Researcher: Our nanobody covers a mostly helical surface, a mix of hydrophobic and acidic side chains, on a carboxymuconolactone decarboxylase-like domain-containing protein from Microbacterium.

The target sequence: MDAPELLRRYCINDPRLAEHHDLSPTMQLDWRTTTLMRIAALIAVSAPEASMRTAVDDAIVAGVSSDEIIAVLDDLVRIVGLPRAVAEAPRIALALGYADDLGIGEGD

The starting nanobody, numbered sequentially rather than by an antibody scheme: QVQLVESGGGSVQAGGSLRLSCAASGRTGSIIGNAWFRQAPGKERENVAVIVIRSGSTYYAESVKGRFTISRDNAKNTVYLQMNSLKPEDTAVYYCAAIVLERDYSGKLEVYDYWGQGTQVTVSS

Predicted complex (target, then binder):
Amino acid sequence: MDAPELLRRYCINDPRLAEHHDLSPTMQLDWRTTTLMRIAALIAVSAPEASMRTAVDDAIVAGVSSDEIIAVLDDLVRIVGLPRAVAEAPRIALALGYADDLGIGEGD
Amino acid sequence: QVQLVESGGGSVQAGGSLRLSCAASGRTGSIIGNAWFRQAPGKERENVAVIVIRSGSTYYAESVKGRFTISRDNAKNTVYLQMNSLKPEDTAVYYCAAIVLERDYSGKLEVYDYWGQGTQVTVSS
Repeated sequence: MDAPELLRRYCINDPRLAEHHDLSPTMQLDWRTTTLMRIAALIAVSAPEASMRTAVDDAIVAGVSSDEIIAVLDDLVRIVGLPRAVAEAPRIALALGYADDLGIGEGD
Repeated sequence: QVQLVESGGGSVQAGGSLRLSCAASGRTGSIIGNAWFRQAPGKERENVAVIVIRSGSTYYAESVKGRFTISRDNAKNTVYLQMNSLKPEDTAVYYCAAIVLERDYSGKLEVYDYWGQGTQVTVSS
């Protein structure tokens, strides 16, 4: 299936969207890019901590550094606003393993 | 501080199968992913397959998709590479890697790669 046909199916909410579909290799994003995109999306929707933790693990194993993940959070401020970015920062810290360093995992 | 030992390499005819194993020891609790790499003579080392421990997500090089399967036994700290439908171009030294998140001297969490010594796979036509 080519990209224009897939886009058409989304535009009309085609019932076949619920089915598995094989995409050409040229439509597939590389793994590193996909992991960064997913982290950005999870920040934007305030995903549960467990979802963020698995997405961060995927990114790190794909070769994304902890510094780059923090940079994604910071870059998103112009999209999600500073209050949202500040609210999401503890979830990022927990996923990266910095929670004890920053006192986030403790009530006090 | 992670030691990796590969096994299961050898010679096989084209179309055959081999299963590589990689047992991890030492500070294995910090391992967040495993990978297999290969290096043919005169070529750069290439990533073949990756598994993320917490999510179970896998990644494969295009040249091996559908033929190779990475899996992990968490209780044994052992990762496997099942290689089916082997081709002469799969001939290489195969290396196991562990992707580890650990603190450096400054307390910063860093990603470190630990490598096995490699195991030879030879596929004859």

Modeller: Every structure and binding change here is a computational prediction, not an observation. The nanobody's CDR1 and CDR2 loops meet the target's Trp31 and its helix from Arg53 to Val61, while CDR3 reaches target Asp67 and the stretch from Gly97 to Asp101.

Researcher: What happens with G33A in CDR1 and R103Y in CDR3?

Modeller: Computed binding goes down sharply, and the complex cannot be modelled reliably. Binder Gly33 grazes target Val61, while binder Arg103 forms a salt bridge with Asp101 and a hydrogen bond to the Gly97 backbone. Added bulk or lost charge could be responsible.

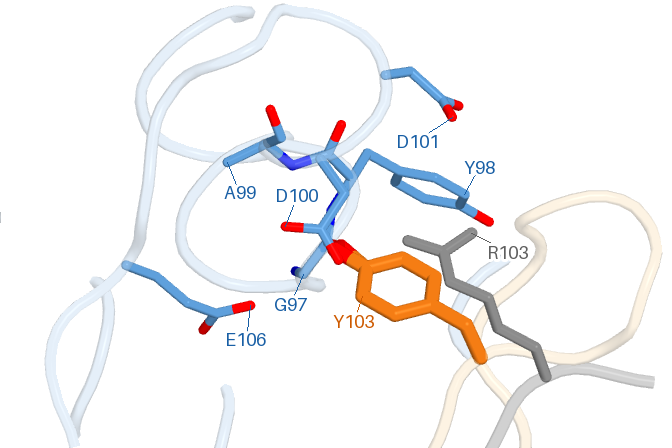
R103Y near target Gly97 and Asp101, with the old side chain gray, the new one orange and target residues blue. In every panel, a dashed line is a polar contact in that particular model; only those that persist from model to model count as bonds in the text.

Researcher: And V111T in CDR3?

Modeller: It is predicted to be tolerated, with no real change. Valine and the similarly shaped threonine both only brush target Ile60. The starting nanobody remains the working design.

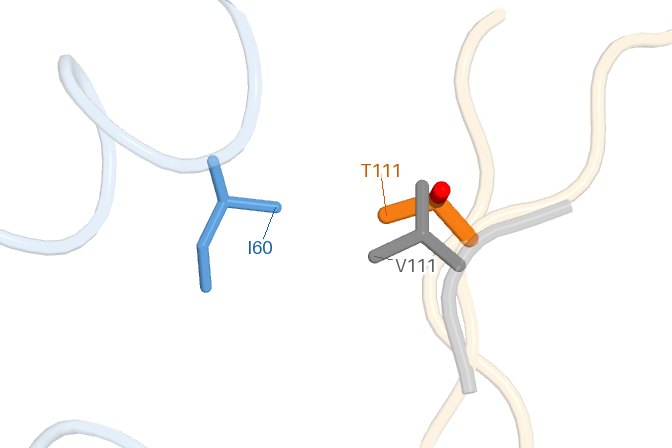
V111T beside target Ile60.

Researcher: What about R54Y and Y59F in CDR2, with L109F in CDR3?

Modeller: The predicted effect is negative, and the placement is uncertain. Binder Arg54 pairs with target Asp57, despite the like charge of target Arg53 nearby, and tyrosine cannot replace that salt bridge. But binder Tyr59 rests on target Trp31, and Leu109 on target Gly97 and Tyr98, so any of these mutations could contribute.

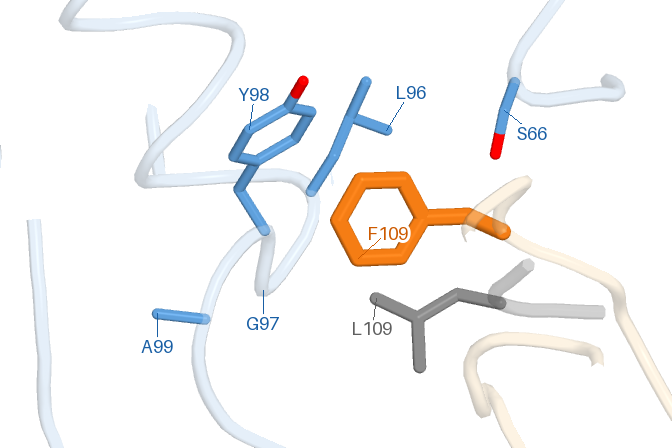
L109F near target Ser66, Gly97 and Tyr98.

Researcher: How do V52H and S57H in CDR2 fare with L109W?

Modeller: They are predicted to be very damaging, leaving no trustworthy binding mode. Binder Val52 nestles among target Trp31, Asp57, Asp58 and Val61, and binder Ser57 hydrogen-bonds to Asp58. Every replacement is larger, so crowding is plausible.

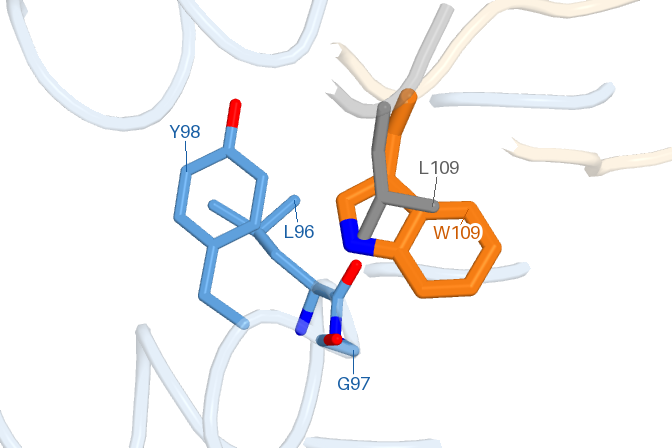
L109W beside target Leu96, Gly97 and Tyr98.

Researcher: Take S55D in CDR2, together with Y59N and L109T.

Modeller: Computed binding goes down steeply, with no dependable structure. Binder Ser55 hydrogen-bonds to target Asp58, which would probably repel an aspartate. The other mutations reduce the hydrophobic surface offered to target Trp31 and Tyr98, so the cause is unresolved.

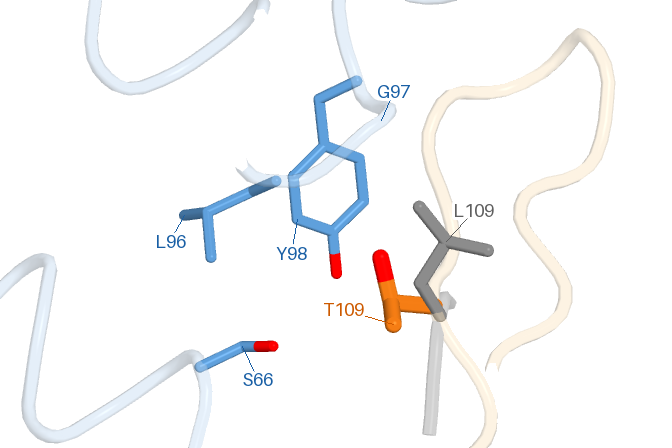
L109T, overlaid on the earlier pose, near target Gly97 and Tyr98.

Researcher: What does I32L in CDR1 do?

Modeller: Its predicted effect is positive, and it enters the working design. Isoleucine lies against target Ile60 and Val61, whereas leucine keeps only Ile60. Its different branching may fit better, but the contacts don't explain the gain.

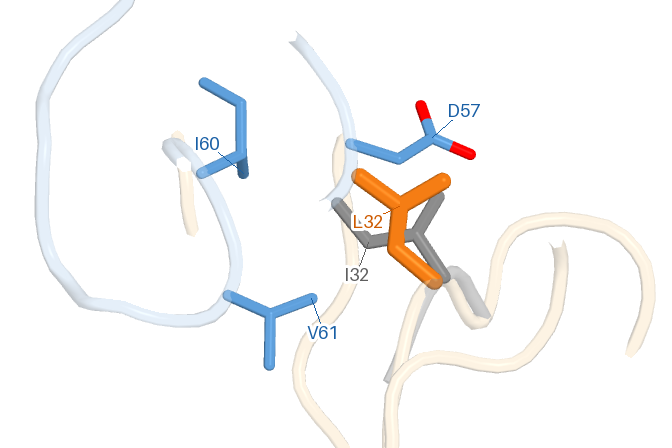
I32L beside target Asp57, Ile60 and Val61.

Researcher: Suppose that design takes R54S and R103Y.

Modeller: The predicted effect is strongly negative, and the docking is unreliable. The arginines that pair with target Asp57 and Asp101 are both gone. This acidic surface likely favors positive partners, though their separate contributions are unknown.

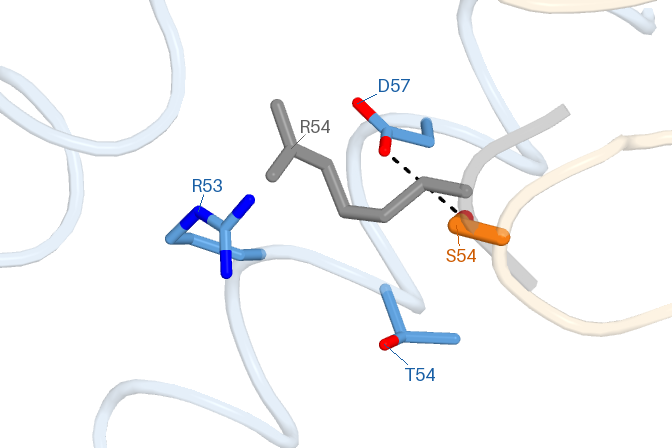
R54S near target Arg53, Thr54 and Asp57.

Researcher: And L32K, R54H and Y59F?

Modeller: Computed binding goes down a long way, and the nanobody shifts. Binder Lys32 gives up target Ile60 and just skims Val61, while His54 touches Thr54 without the Asp57 salt bridge. Binder Phe59 reaches target Thr34, Thr35 and Ala62 as well as Trp31, but binder Val52 loses Trp31 and Asp57. The new contacts apparently don't repay the losses.

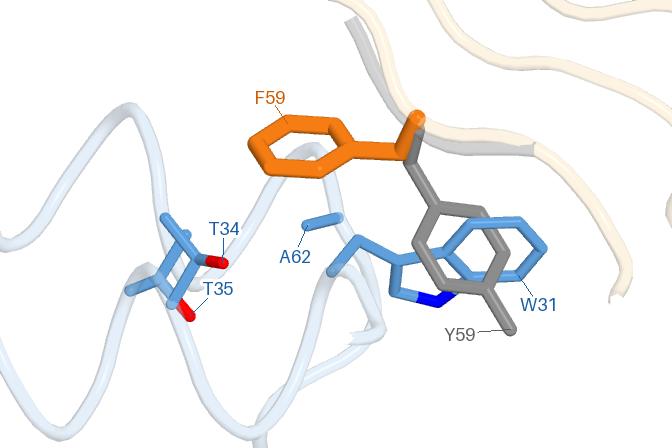
Y59F, with the old binder overlaid on the new pose, near target Trp31, Thr34, Thr35 and Ala62.

Researcher: What about I99V in CDR3?

Modeller: It is predicted to be tolerated, with little difference. Both side chains sit against target Val61, so isoleucine's extra carbon seems dispensable. The working design keeps Ile99.

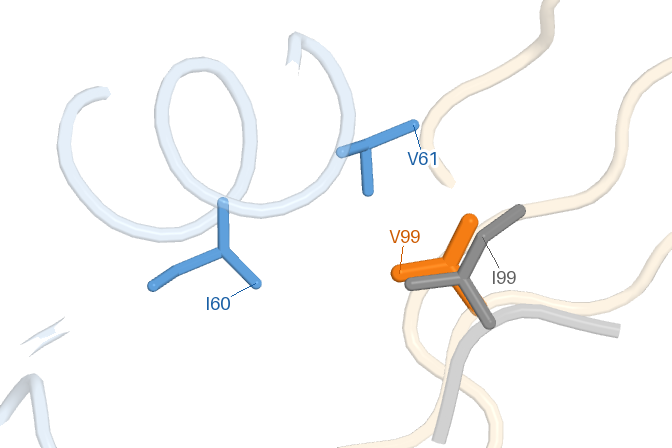
I99V beside target Ile60 and Val61.

Researcher: What if V52F is the only mutation?

Modeller: That is predicted to be severely damaging, with no convincing placement. Valine is enclosed by target Trp31, Asp57, Asp58 and Val61, in a space that probably cannot hold a phenyl ring.

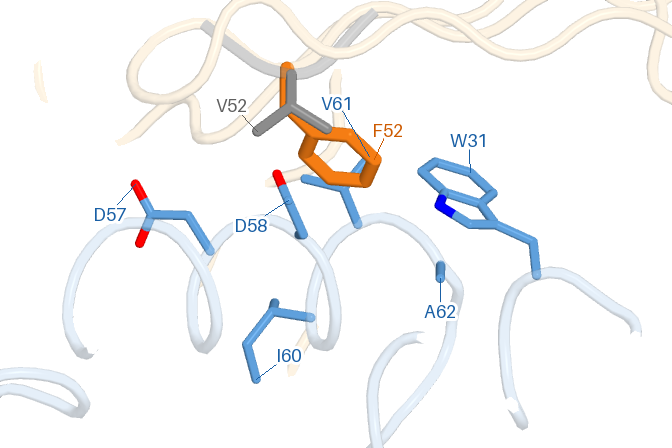
V52F, overlaid on the earlier pose, among target Trp31, Asp57, Asp58 and Val61.

Researcher: How about L32Y, V52L and S57T?

Modeller: The predicted effect is negative, and the pose moves. Binder Tyr32 trades target Ile60 for Asp57 and Val61, and hydrogen-bonds to Asp58. However, binder Leu52 only skirts its target neighbors, Thr57 loses serine's faint contact with Asp58, and Arg54 loses its salt bridge. The larger side chains may be displacing CDR2.

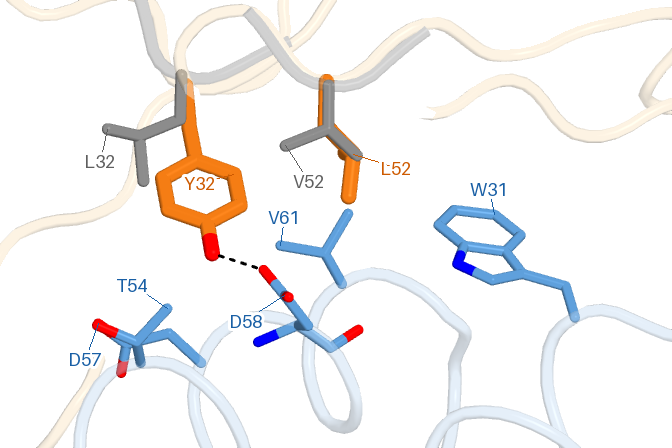
L32Y and V52L, with the old binder overlaid on the new pose, near target Trp31, Asp57, Asp58 and Val61.

Researcher: What comes of Y59W with V111T?

Modeller: Computed binding goes up, and both are carried forward. Binder Trp59 meets target Trp31 as tyrosine does, but with a broader ring. Binder Thr111 lightly touches target Ile60 and Val64, where valine sits more firmly on Ile60. Since V111T alone is neutral in the starting design, tryptophan is the likelier contributor, though it isn't isolated.

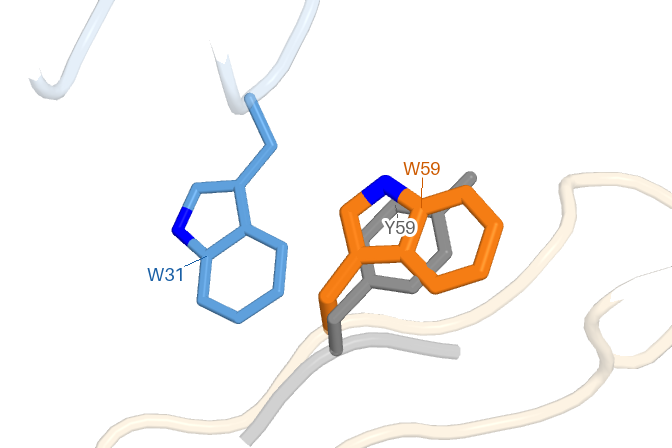
Y59W beside target Trp31.

Researcher: And I53V in CDR2, with L109V and D113H in CDR3?

Modeller: The combination is predicted to be advantageous and becomes the working design. Binder positions 53 and 113 have no lasting target contact before or after. Binder Val109 keeps leucine's packing and backbone hydrogen bond with target Tyr98, but loses Gly97 and a hydrogen bond to Ser66. Meanwhile, binder Leu101 gains target Leu96. CDR3 may settle differently, but no single mutation can take the credit.

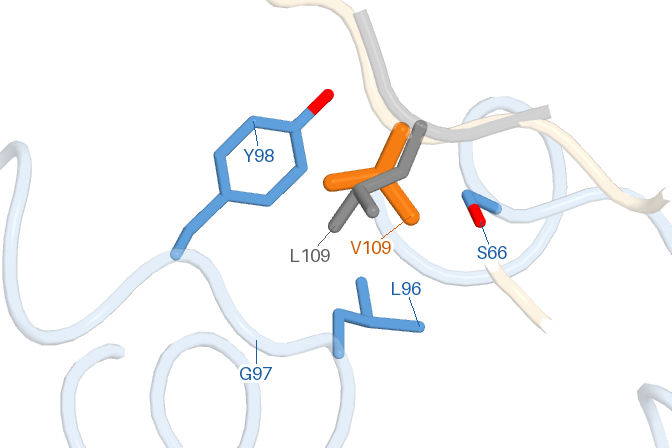
L109V near target Ser66, Leu96, Gly97 and Tyr98.

Researcher: What is the effect of R103K?

Modeller: It is predicted to be tolerated, leaving computed binding about level. Lysine keeps the salt bridge to target Asp101 but drops the hydrogen bond to Gly97, suggesting that charge matters more than that bond. The working design retains arginine.

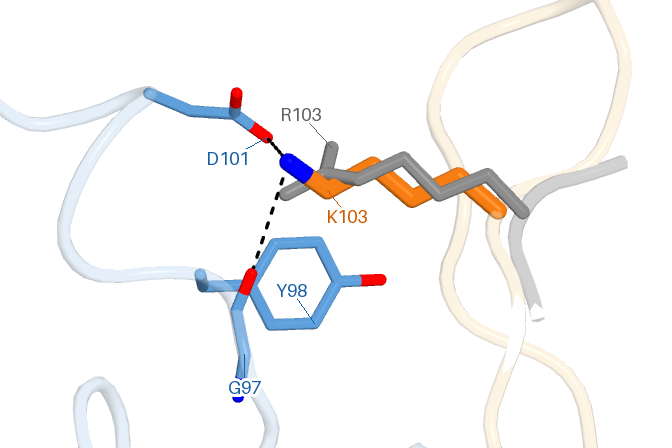
R103K near target Gly97 and Asp101.

Researcher: And G33D?

Modeller: The predicted effect is heavily negative, and the nanobody has no reliable position. Glycine leaves room beside target Val61, where aspartate would add bulk and charge. The G33A combination also fares badly, consistent with a need for minimal size or glycine's flexibility.

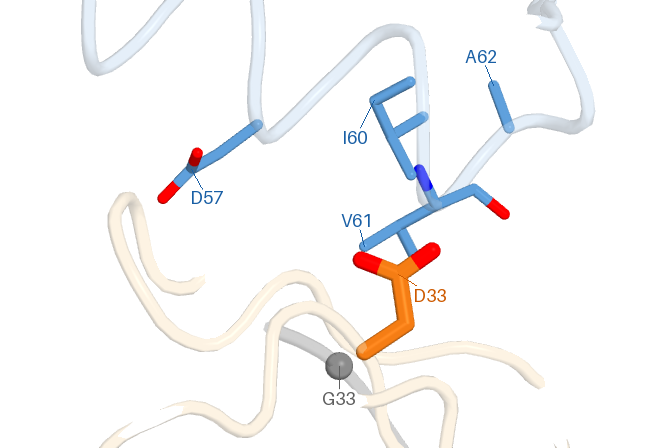
G33D, overlaid on the earlier pose, near target Asp57, Ile60 and Val61.

Researcher: What about S55L with I99L?

Modeller: Computed binding goes down markedly, with no credible arrangement. Leucine cannot make binder Ser55's hydrogen bond to target Asp58, and at binder position 99 it changes the branching against target Val61. Either could matter.

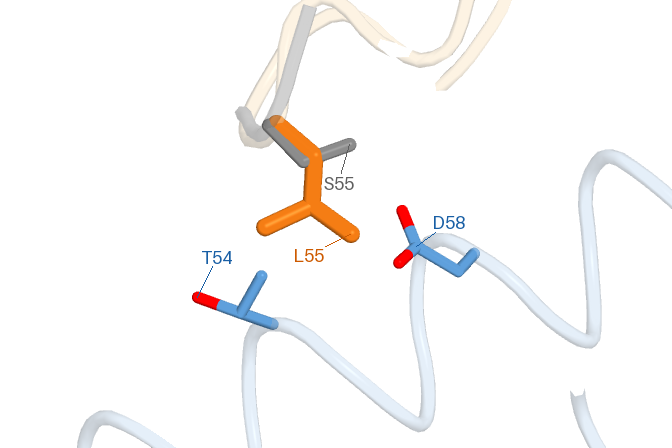
S55L, overlaid on the earlier pose, beside target Thr54 and Asp58.

Researcher: Which design is best overall?

Modeller: The one carrying I32L, I53V, Y59W, L109V, V111T and D113H. Its predicted binding is far better than the start's, and its interface is modelled with confidence.

Its sequence: QVQLVESGGGSVQAGGSLRLSCAASGRTGSILGNAWFRQAPGKERENVAVIVVRSGSTWYAESVKGRFTISRDNAKNTVYLQMNSLKPEDTAVYYCAAIVLERDYSGKVETYHYWGQGTQVTVSS

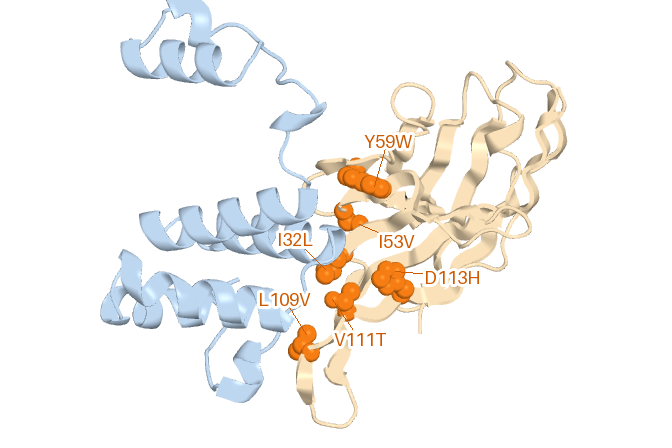
The whole final complex, with the target pale blue, the binder pale orange and side chains that differ from the start as orange spheres.

Researcher: So what does this target want from a binder?

Modeller: The predictions favor a close-fitting hydrophobic center. Binder Val50, a compact Val52 and a broad aromatic at 59 cover target Trp31. Binder Leu32 and Leu101 meet target Ile60, isoleucine or valine at 99 meets Val61, and Val109 holds Tyr98 through both packing and a backbone hydrogen bond.

Around that center, they favor partners for the target's aspartates: binder Arg54 for Asp57, Ser55 for Asp58, Lys108 for Asp67, and arginine or lysine at 103 for Asp101.

They argue against bulk at binder position 52 and against replacing Gly33, particularly with aspartate. Removing the positive charges or Ser55's hydroxyl also looks unfavorable, though that evidence comes only from combined mutations.